# Reading an antibody interface against a HicA toxin

How does an antibody grip a surface where charged and greasy groups lie side by side? On this bacterial addiction module toxin of the HicA family, the site spans strands bearing arginines, valines and a tryptophan, a polar loop, and helical residues of opposite charge. A binder must suit this patchwork while paying the cost of stripping water from it.

Target sequence: MHKLKPLKPEKIVGALKKLGFTLVRQSGSHAVYRHSDGRWTTVSIHKGKDVSKGVLRKILKDVGLNMEGFKKYL

Starting antibody Fv: VH: EVQLVESGGGLVQPGGSLRLSCAASGFTISDYEMHWVRQAPGKGLEWVASITPEEGITSYADSVKGRFTISADTSKNTAYLQMNSLRAEDTAVYYCARGGERGVPKAGGFAYWGQGTLVTVSS VL: DIQMTQSPSSLSASVGDRVTITCRASQSISNFLAWYQQKPGKAPKLLIYSASSLQSGVPSRFSGSRSGTDFTLTISSLQPEDFATYYCQQNKREPLTFGQGTKVEIK

Modelled complex:
Amino acid sequence: MHKLKPLKPEKIVGALKKLGFTLVRQSGSHAVYRHSDGRWTTVSIHKGKDVSKGVLRKILKDVGLNMEGFKKYL
Amino acid sequence: EVQLVESGGGLVQPGGSLRLSCAASGFTISDYEMHWVRQAPGKGLEWVASITPEEGITSYADSVKGRFTISADTSKNTAYLQMNSLRAEDTAVYYCARGGERGVPKAGGFAYWGQGTLVTVSS
Amino acid sequence: DIQMTQSPSSLSASVGDRVTITCRASQSISNFLAWYQQKPGKAPKLLIYSASSLQSGVPSRFSGSRSGTDFTLTISSLQPEDFATYYCQQNKREPLTFGQGTKVEIK
């Protein structure tokens, strides 16, 4: 199992945009991103704070990639 | 077996408040978007509100913004619609519906609906 | 907002007839279109999702198709249980919007 590295929300959002996800809803620090194929995921946007390993793992599952594949979009 | 059961409908005067519940079973609501859809007597369907239950990320139709609040309690596997400042035009059967599963590439509709609960706003 | 224009508003048909119902989206919605059947006093039932995919448990006489922003629900051979009101719904962008409905009545 690959070791998950901490990532800033900005890096994750950048990767999501490259993967074809767009912001469709935001409430406070949480945002919903949706792909044209119907997939959706959420990101916690706390300025200056890393996204937790648990949140990152959920995002990876939602986009259908492992960390190695996701890194290509960082 | 997936089920959605609405409750909390009734007769209320204009300006009044009512809280609807949507109890879900057979699935975990935190994995799905949840929706409220209403239908006025003899009329078509109107989307009202949506929520991502785990994060509490909400969206509303313009006709209800500022008056209605959608919420969820994942520990009870239940979604809610708090309706304040009710008007005669809010009279409808209110359905809850299960939306898309997160991370699933399915541009789908609502496969599961509750039976509906009637809200009547009248003097 | 995306408007869904559904036609006809009603139709009369006999058992065995081929029935078509159309929806037009006011802008591109890709394949984010669902069709529902609703009988009096009941919740809507999903028939078609993703414009053309048949929902599990729905008879194969129902089909959906897309040409650009025009969408069609077809019932190839109408059965007695198909007399109902039908709605299309776009689910590409909030606010999610439904067509006005088509009532299918027995002739």
């Amino acid at each position: 199992m690959h070791k998950l590295k901490p990532l800033k929300p900005e890096k994750i959002v950048g990767a999501l945009k490259k993967l074809g996800f767009t912001l469709v809803r935001q409430s406070g620090s949480h945002a919903v991103y949706r792909h044209s194929d119907g997939r959706w995921t959420t990101v916690s946007i706390h300025k200056g704070k890393d996204v937790s390993k648990g949140v990152l793992r959920k995002i990876l599952k939602d986009v259908g990639l492992n960390m190695e594949g996701f890194k290509k979009y960082l | 077996e997936v089920q959605l059961v609405e409750s909390g409908g009734g007769l209320v005067q204009p300006g009044g408040s009512l809280r609807l519940s949507c109890a879900a079973s057979g699935f975990t609501i935190s994995d799905y978007e949840m929706h409220w859809v209403r239908q006025a007597p003899g009329k078509g369907l109107e989307w009202v509100a949506s929520i991502t239950p785990e994060e509490g990320i909400t969206s509303y139709a313009d006709s209800v913004k500022g008056r209605f609040t959608i919420s969820a309690d994942t520990s009870k596997n239940t979604a809610y619609l708090q309706m304040n400042s009710l008007r005669a035009e809010d009279t409808a059967v209110y359905y809850c519906a299960r939306g898309g599963e997160r991370g699933v590439p399915k541009a789908g509709g609502f496969a599961y609906w509750g039976q509906g609960t009637l809200v009547t706003v009248s003097s | 907002d995306i408007q869904m224009t559904q036609s006809p508003s009603s139709l009369s048909a006999s058992v065995g007839d081929r029935v078509t119902i159309t929806c037009r989206a006011s802008q591109s919605i890709s394949n984010f279109l669902a069709w529902y059947q609703q009988k009096p006093g009941k919740a809507p039932k999903l028939l078609i999702y993703s414009a053309s995919s048949l929902q599990s448990g729905v008879p194969s006489r129902f089909s959906g198709s897309r040409s650009g922003t025009d969408f069609t629900l077809t019932i190839s051979s109408l059965q007695p249980e198909d007399f109902a009101t039908y709605y299309c719904q776009q689910n590409k962008r909030e606010p999610l919007t439904f067509g006005q409905g088509t009532k299918v009545e027995i002739k």

Every structure and binding outcome here is computed, not measured. H: and L: mark the antibody's heavy and light chains, target residues carry no prefix, and numbering is sequential along each chain. Each mutant is built on and compared with the incumbent, the best design so far.

## 1. H:Glu33→Tyr and H:Glu101→Lys

H:Glu33, in CDR-H1, forms salt bridges with Arg25 and Arg34 and rests against Trp40. H:Glu101, in CDR-H3, only grazes Trp40. Are these substitutions good or bad for binding?

Bad: the prediction is far worse, with no reliable bound pose. Tyrosine may be too bulky beside the arginines, but the lysine's share cannot be separated.

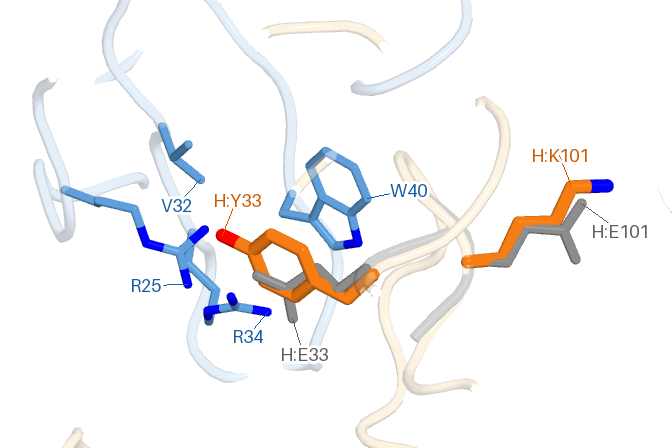
H:Glu33→Tyr and H:Glu101→Lys overlaid on the incumbent's pose near Arg25, Arg34 and Trp40, with old side chains gray, new ones orange and target residues blue. Each close-up shows one of several predicted models, with close polar atoms joined by dashes; the text follows the consensus of the predictions, so the two can differ.

## 2. H:Ile57→Val and H:Arg102→Tyr

H:Ile57, in CDR-H2, lies against Arg25, His30, Val32 and Thr42, and makes a backbone hydrogen bond with Arg25. H:Arg102, in CDR-H3, leans on Trp40 and pairs with Asp62, close to the like charge of Lys58. Is there any binding benefit from this pair?

None. It is a large predicted liability, and the mutant finds no convincing pose. Valine offers less packing surface and tyrosine cannot form a salt bridge, so either could be responsible.

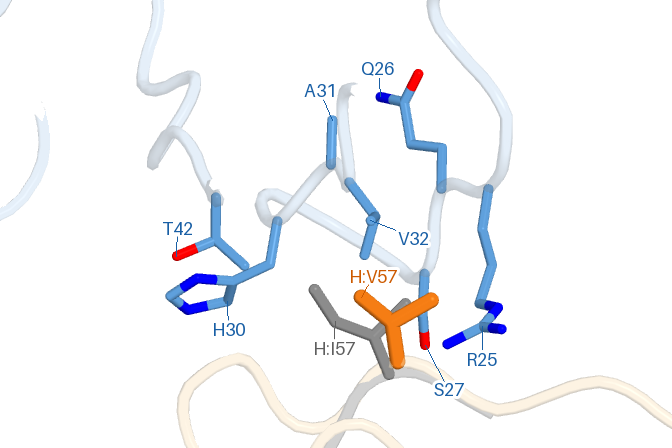
H:Ile57→Val overlaid on the incumbent's pose near Arg25, His30, Val32 and Thr42.

## 3. H:Asp31→Asn and H:Glu33→Leu

H:Asp31, in CDR-H1, scarcely reaches Trp40, while H:Glu33 touches that ring and bridges Arg25 and Arg34. Should this mutant be considered a gain-of-binding variant?

No, predicted binding is about the same, and the incumbent stays. H:Asn31 remains peripheral, and H:Leu33 packs against Arg34 and Trp40. Nonpolar contact may offset the lost salt bridges, suggesting that lost charge alone does not explain mutant 1.

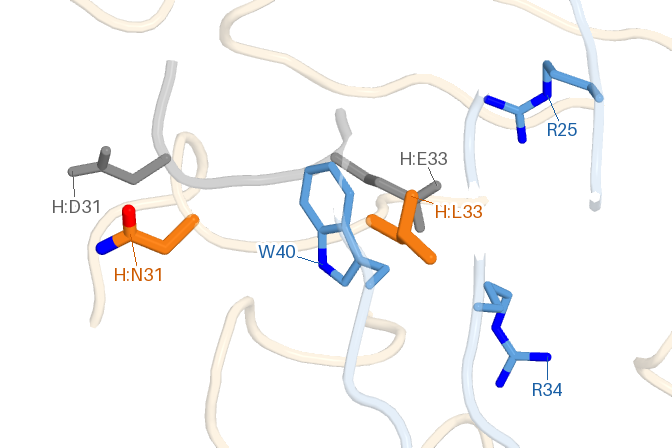
H:Glu33→Leu and H:Asp31→Asn with Arg25, Arg34 and Trp40.

## 4. H:Arg102→Gly

H:Arg102 reaches across Trp40 to its salt bridge with Asp62. Is binding lost with H:Arg102→Gly?

Yes, predicted binding declines sharply, and no dependable pose remains. Glycine removes both packing and charge, and may loosen the loop. Any relief from repulsion by Lys58 apparently falls short.

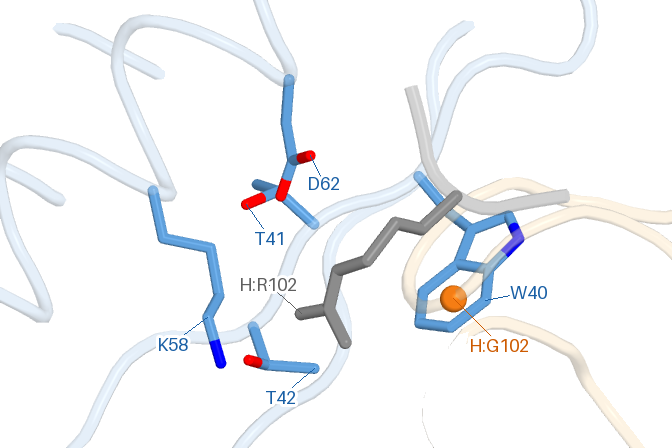
H:Arg102→Gly overlaid on the incumbent's pose near Trp40, Lys58 and Asp62.

## 5. H:Glu101→Arg and L:Phe32→His

H:Glu101 brushes Trp40, and L:Phe32, in CDR-L1, sits against Ser36 in the target's loop. Is this mutant affinity-enhancing, affinity-reducing or neutral?

Affinity-enhancing, by prediction, so it becomes the incumbent with both substitutions. H:Arg101 hydrogen-bonds to Gly38, backbone to backbone, and H:Gly108 gains the same kind of bond with Asp37. L:His32 touches His35 as well as Ser36. CDR-H3 seems to settle more closely along the target, and histidine may suit the polar loop, but neither substitution can claim the credit alone.

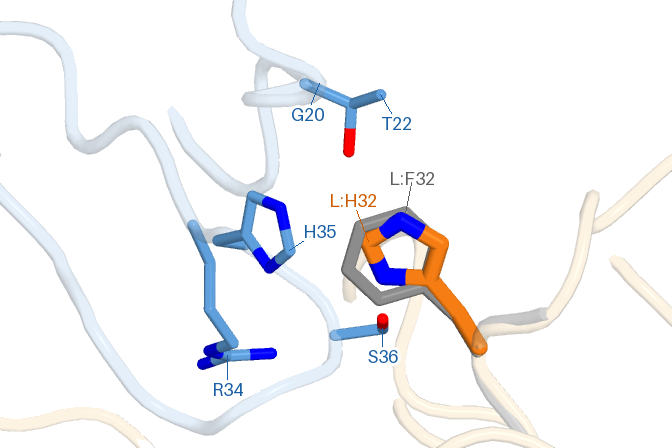
L:Phe32→His near His35 and Ser36, with the earlier binder overlaid on the mutant's pose.

## 6. H:Asp31→Leu and H:Gly108→Leu

H:Asp31 lies at the fringe of Trp40, and H:Gly108, in CDR-H3, bonds to the backbone of Asp37. Are two leucines here good or bad for binding?

Bad, by a wide predicted margin, with no trustworthy pose. Backbones this close may leave no room for a side chain at H:108, although H:Leu31 could also contribute.

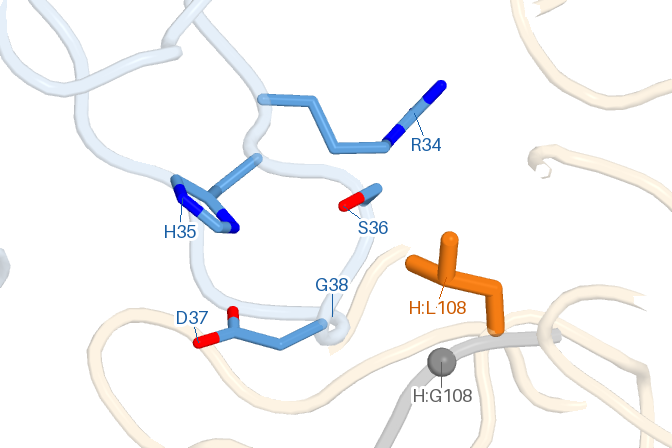
H:Gly108→Leu beside Arg34, Ser36, Asp37 and Gly38.

## 7. H:Ser50→Asp and H:Arg102→Phe

H:Ser50, in CDR-H2, makes slight contact with Arg25, while H:Arg102 engages Trp40 and Asp62. Does this pair bring any binding benefit?

No, it is a severe liability in the model, which cannot place the mutant with confidence. Phenylalanine could in principle stack on tryptophan, but offers Asp62 no charge partner. The aspartate's own effect is unknown.

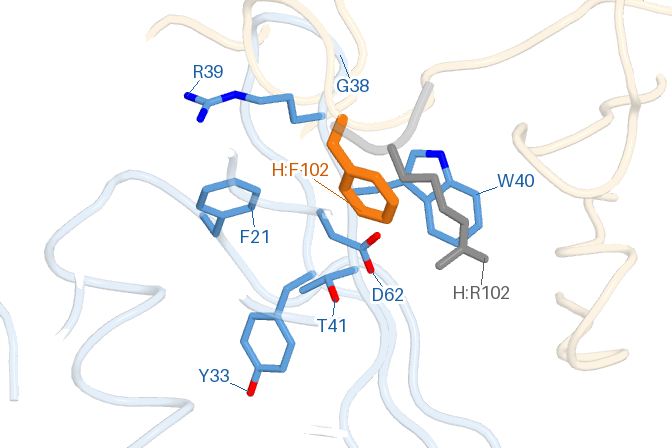
H:Arg102→Phe overlaid on the incumbent's pose near Arg39, Trp40 and Asp62.

## 8. L:Glu94→Tyr

In the incumbent, L:Glu94 of CDR-L3 packs against Arg25, forms salt bridges with Arg25 and Arg34, and bonds backbone to backbone with Val24. Should L:Glu94→Tyr count as a gain-of-binding variant?

No, it is predicted to lose binding heavily, and its pose is uncertain. A large neutral ring probably serves these arginines less well than a compact carboxylate.

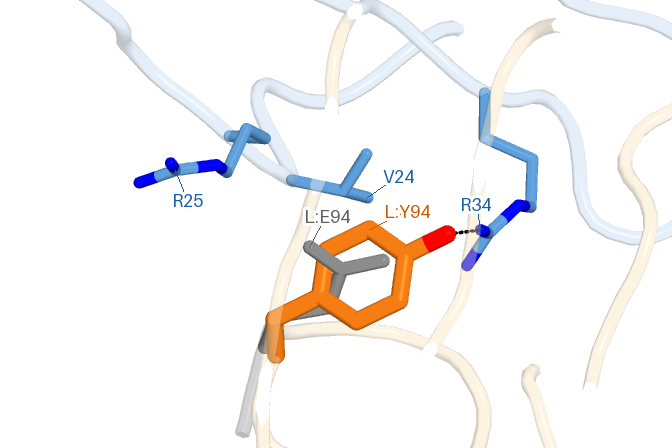
L:Glu94→Tyr with Val24, Arg25 and Arg34.

## 9. H:Arg101→Asn and L:Ser50→Leu

H:Arg101 bonds to the backbone of Gly38. L:Ser50, in CDR-L2, nestles against Ser36, with hydrogen bonds that include one to its backbone. Is binding lost with these substitutions?

Yes, computed binding falls steeply, leaving no credible pose. Leucine lacks serine's hydroxyl and may crowd the loop, while asparagine might shift CDR-H3. The two effects cannot be told apart.

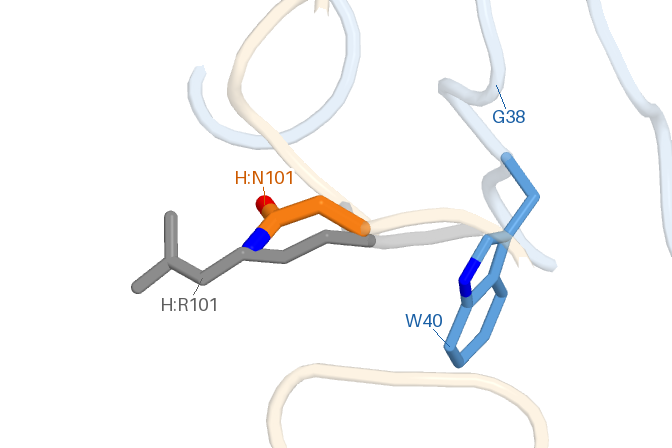
H:Arg101→Asn with Gly38 and Trp40.

## 10. H:Gly108→Val

H:Gly108 meets Asp37 backbone to backbone. How should H:Gly108→Val be classified: affinity-enhancing, affinity-reducing or neutral?

Strongly affinity-reducing in the prediction, with no settled pose. This substitution stands alone, so position H:108 is itself sensitive. Valine probably obstructs the close approach or resists a backbone shape that glycine adopts easily.

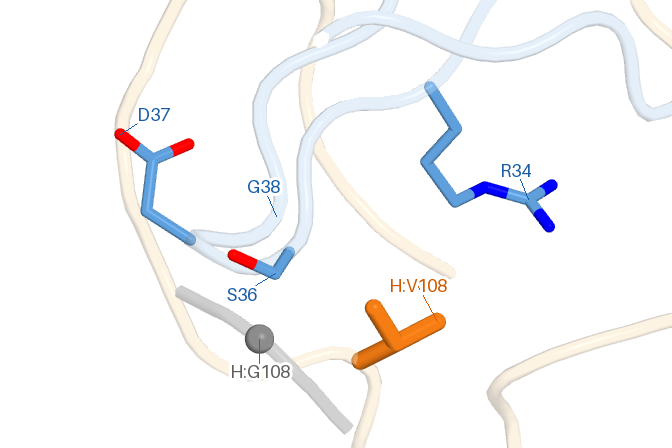
H:Gly108→Val beside Arg34, Ser36, Asp37 and Gly38.

## 11. H:Gly108→Met and L:Lys92→Glu

H:Gly108 holds the backbone of Asp37, and L:Lys92, in CDR-L3, rests on Thr22. Is this combination good or bad for binding?

Bad: it is predicted to be much worse, and no reliable complex emerges. Even flexible methionine may be too large, in keeping with leucine and valine. The charge reversal at L:92 cannot be judged separately.

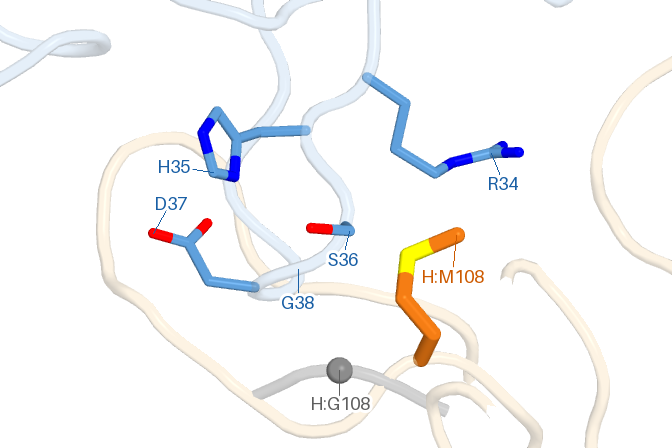
H:Gly108→Met beside Arg34, Ser36, Asp37 and Gly38.

## 12. H:Asp31→Glu and H:Ile51→Pro

H:Asp31 only skims Trp40, and H:Ile51, in CDR-H2, only skims Arg25. Is any binding benefit expected from these substitutions?

None. They are a major predicted liability. Both new residues remain marginal, but other contacts shift. H:Thr52 gains a hydrogen bond to Arg25, H:Pro53 meets Trp40, and L:His32 reaches Thr22. Meanwhile, H:Glu55 loses its salt bridge with Lys58, and H:Ile57 loses its bond to Arg25 and its packing on Thr42. Proline plausibly reshapes CDR-H2, though it is not tested alone.

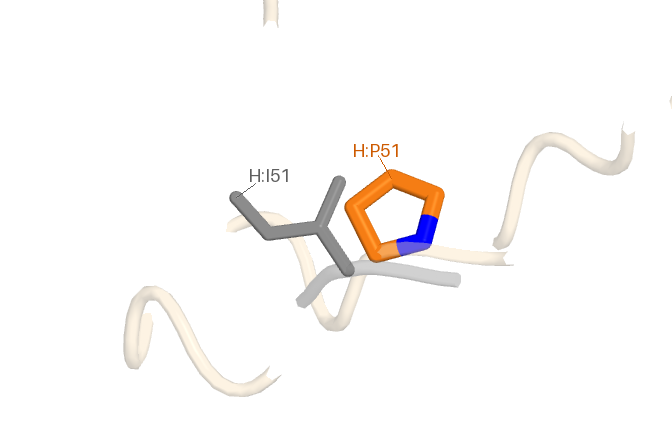
H:Ile51→Pro, with no target residue close enough to be drawn.

## 13. L:Glu94→Asp

L:Glu94 pairs with Arg25 and Arg34 and bonds to the backbone of Val24. Should L:Glu94→Asp be considered a gain-of-binding variant?

Yes, it gains predicted binding and becomes the incumbent. Aspartate keeps the Arg25 contacts and the Val24 bond, adds packing against Val24, and gives up the Arg34 salt bridge. Elsewhere, H:Ser59 leaves Arg25 and L:Ser50 loses its bond to the Ser36 backbone. A shorter acid may fit the strand more snugly, but the contacts alone do not explain the gain.

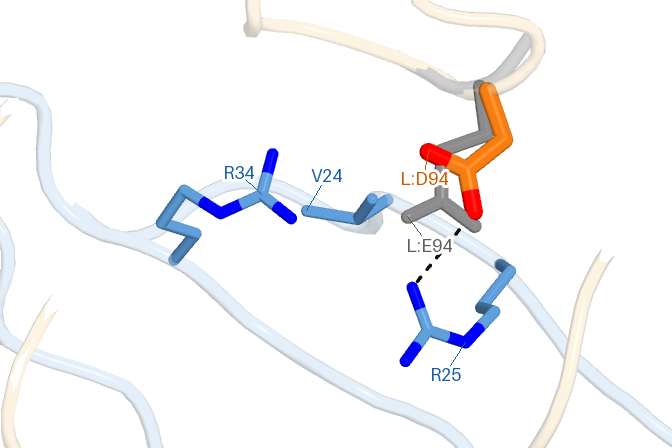
L:Glu94→Asp with Val24, Arg25 and Arg34.

## 14. H:Gly100→Ala and H:Arg102→Ser

In CDR-H3, H:Gly100 makes a backbone hydrogen bond with Trp40, and H:Arg102 spans Trp40 and Asp62. Is binding lost with this pair?

Yes, modelled binding drops greatly, without a dependable pose. Serine is short and uncharged, so the loss of arginine may suffice, as in mutant 4. Whether alanine also crowds Trp40 remains open.

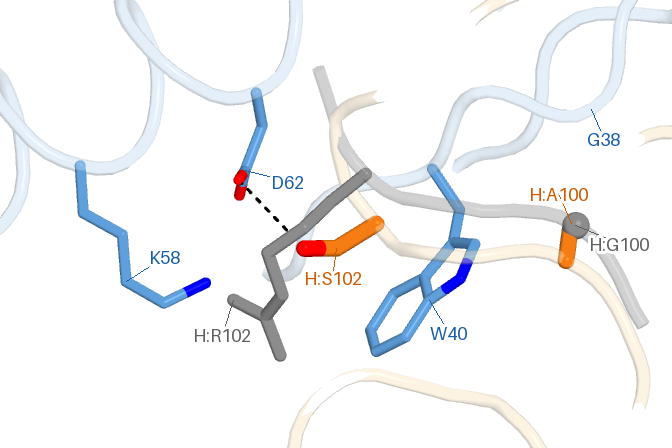
H:Arg102→Ser and H:Gly100→Ala with Gly38, Trp40, Lys58 and Asp62.

## 15. H:Thr52→Trp and H:Arg102→Phe

H:Thr52, in CDR-H2, fits against Val32 and Trp40, and H:Arg102 supplies the charge partner for Asp62. Are these aromatic substitutions affinity-enhancing, affinity-reducing or neutral?

Markedly affinity-reducing, as computed, with no convincing placement on the target. Tryptophan may overfill threonine's space, but phenylalanine also removes the salt bridge, so the blame cannot be assigned.

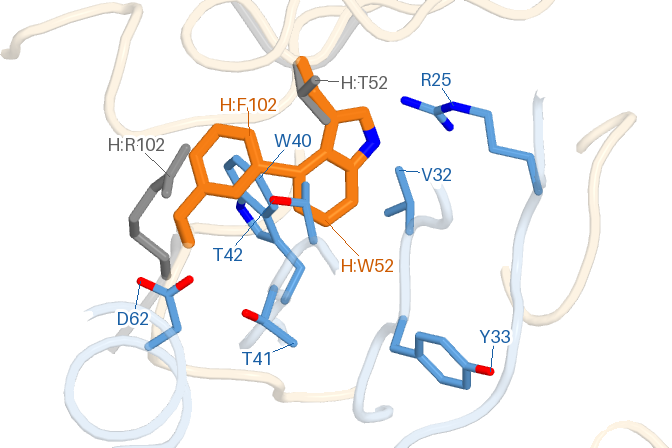
H:Thr52→Trp and H:Arg102→Phe overlaid on the incumbent's pose near Val32, Trp40 and Asp62.

## 16. H:Glu55→Asp and L:His32→Tyr

H:Glu55, in CDR-H2, lies on Thr42 and pairs with Lys58. L:His32 contacts His35 and Ser36. Is this mutant good or bad for binding?

Bad: the prediction is worse, though less drastically so. H:Asp55 stays on Thr42 and hydrogen-bonds to it, but no longer pairs with Lys58. L:Tyr32 keeps histidine's contacts, touches Thr22 and bonds to the backbones of Gly20 and Arg34, while L:Ser50 regains its bond to the Ser36 backbone. However, H:Thr52 leaves Val32 and H:Ile57 loses its bond to Arg25. The CDR-H2 losses seem to outweigh the light-chain gains, though either substitution could cause them.

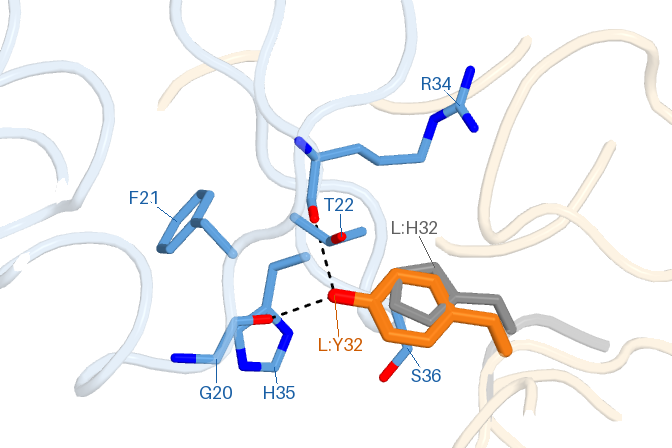
L:His32→Tyr with Gly20, Thr22, Arg34, His35 and Ser36.

## 17. H:Arg102→Leu

H:Arg102 packs against Trp40 and Asp62 and pairs with the latter, near positively charged Lys58. Is there any binding benefit from H:Arg102→Leu?

None, and the predicted cost is large. Leucine still touches Trp40 and Asp62, and L:Ser50 recovers its bond to the Ser36 backbone, but the salt bridge is gone. Packing alone appears insufficient, which fits every replacement tried here: all lack arginine's charge.

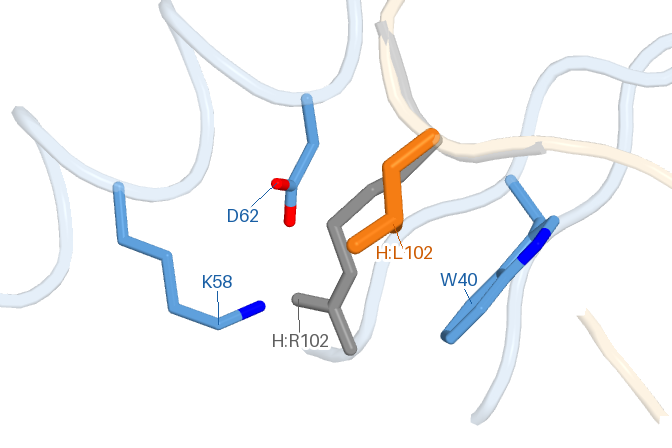
H:Arg102→Leu with Trp40, Lys58 and Asp62.

## What the target asks of a binder

The best design is mutant 13, carrying H:Glu101→Arg, L:Phe32→His and L:Glu94→Asp. Its predicted binding is far better than the starting design's, and its interface is modelled with confidence.

Final antibody Fv: VH: EVQLVESGGGLVQPGGSLRLSCAASGFTISDYEMHWVRQAPGKGLEWVASITPEEGITSYADSVKGRFTISADTSKNTAYLQMNSLRAEDTAVYYCARGGRRGVPKAGGFAYWGQGTLVTVSS VL: DIQMTQSPSSLSASVGDRVTITCRASQSISNHLAWYQQKPGKAPKLLIYSASSLQSGVPSRFSGSRSGTDFTLTISSLQPEDFATYYCQQNKRDPLTFGQGTKVEIK

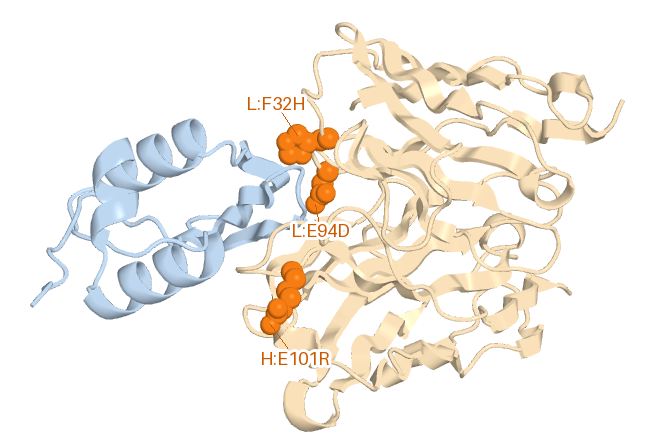
The whole final complex, with the target pale blue, the binder pale orange and side chains that differ from the start as orange spheres.

The predictions favor charges matched to their partners: arginine at H:102, reaching past Trp40 to Asp62, and an acid at L:94 facing Arg25, preferably aspartate. H:Glu33 also pairs with the target's arginines, although leucine is tolerated there alongside H:Asn31.

Along Ser36, Asp37 and Gly38, they favor close backbone contact from CDR-H3, with glycine at H:108 and the combination of H:Arg101 and L:His32. The best design also keeps H:Gly100 against Trp40, the small polar L:Ser50 on Ser36, H:Thr52 and H:Ile57 packed on Val32, and H:Glu55 reaching Lys58, though none of these is tested alone.

The predictions argue most clearly against uncharged residues at H:102, added bulk at H:108 and tyrosine at L:94. Less certainly, they disfavor large rings at H:33 or H:52 and proline at H:51. New contacts are not enough in these models when they come with a disturbed CDR-H2.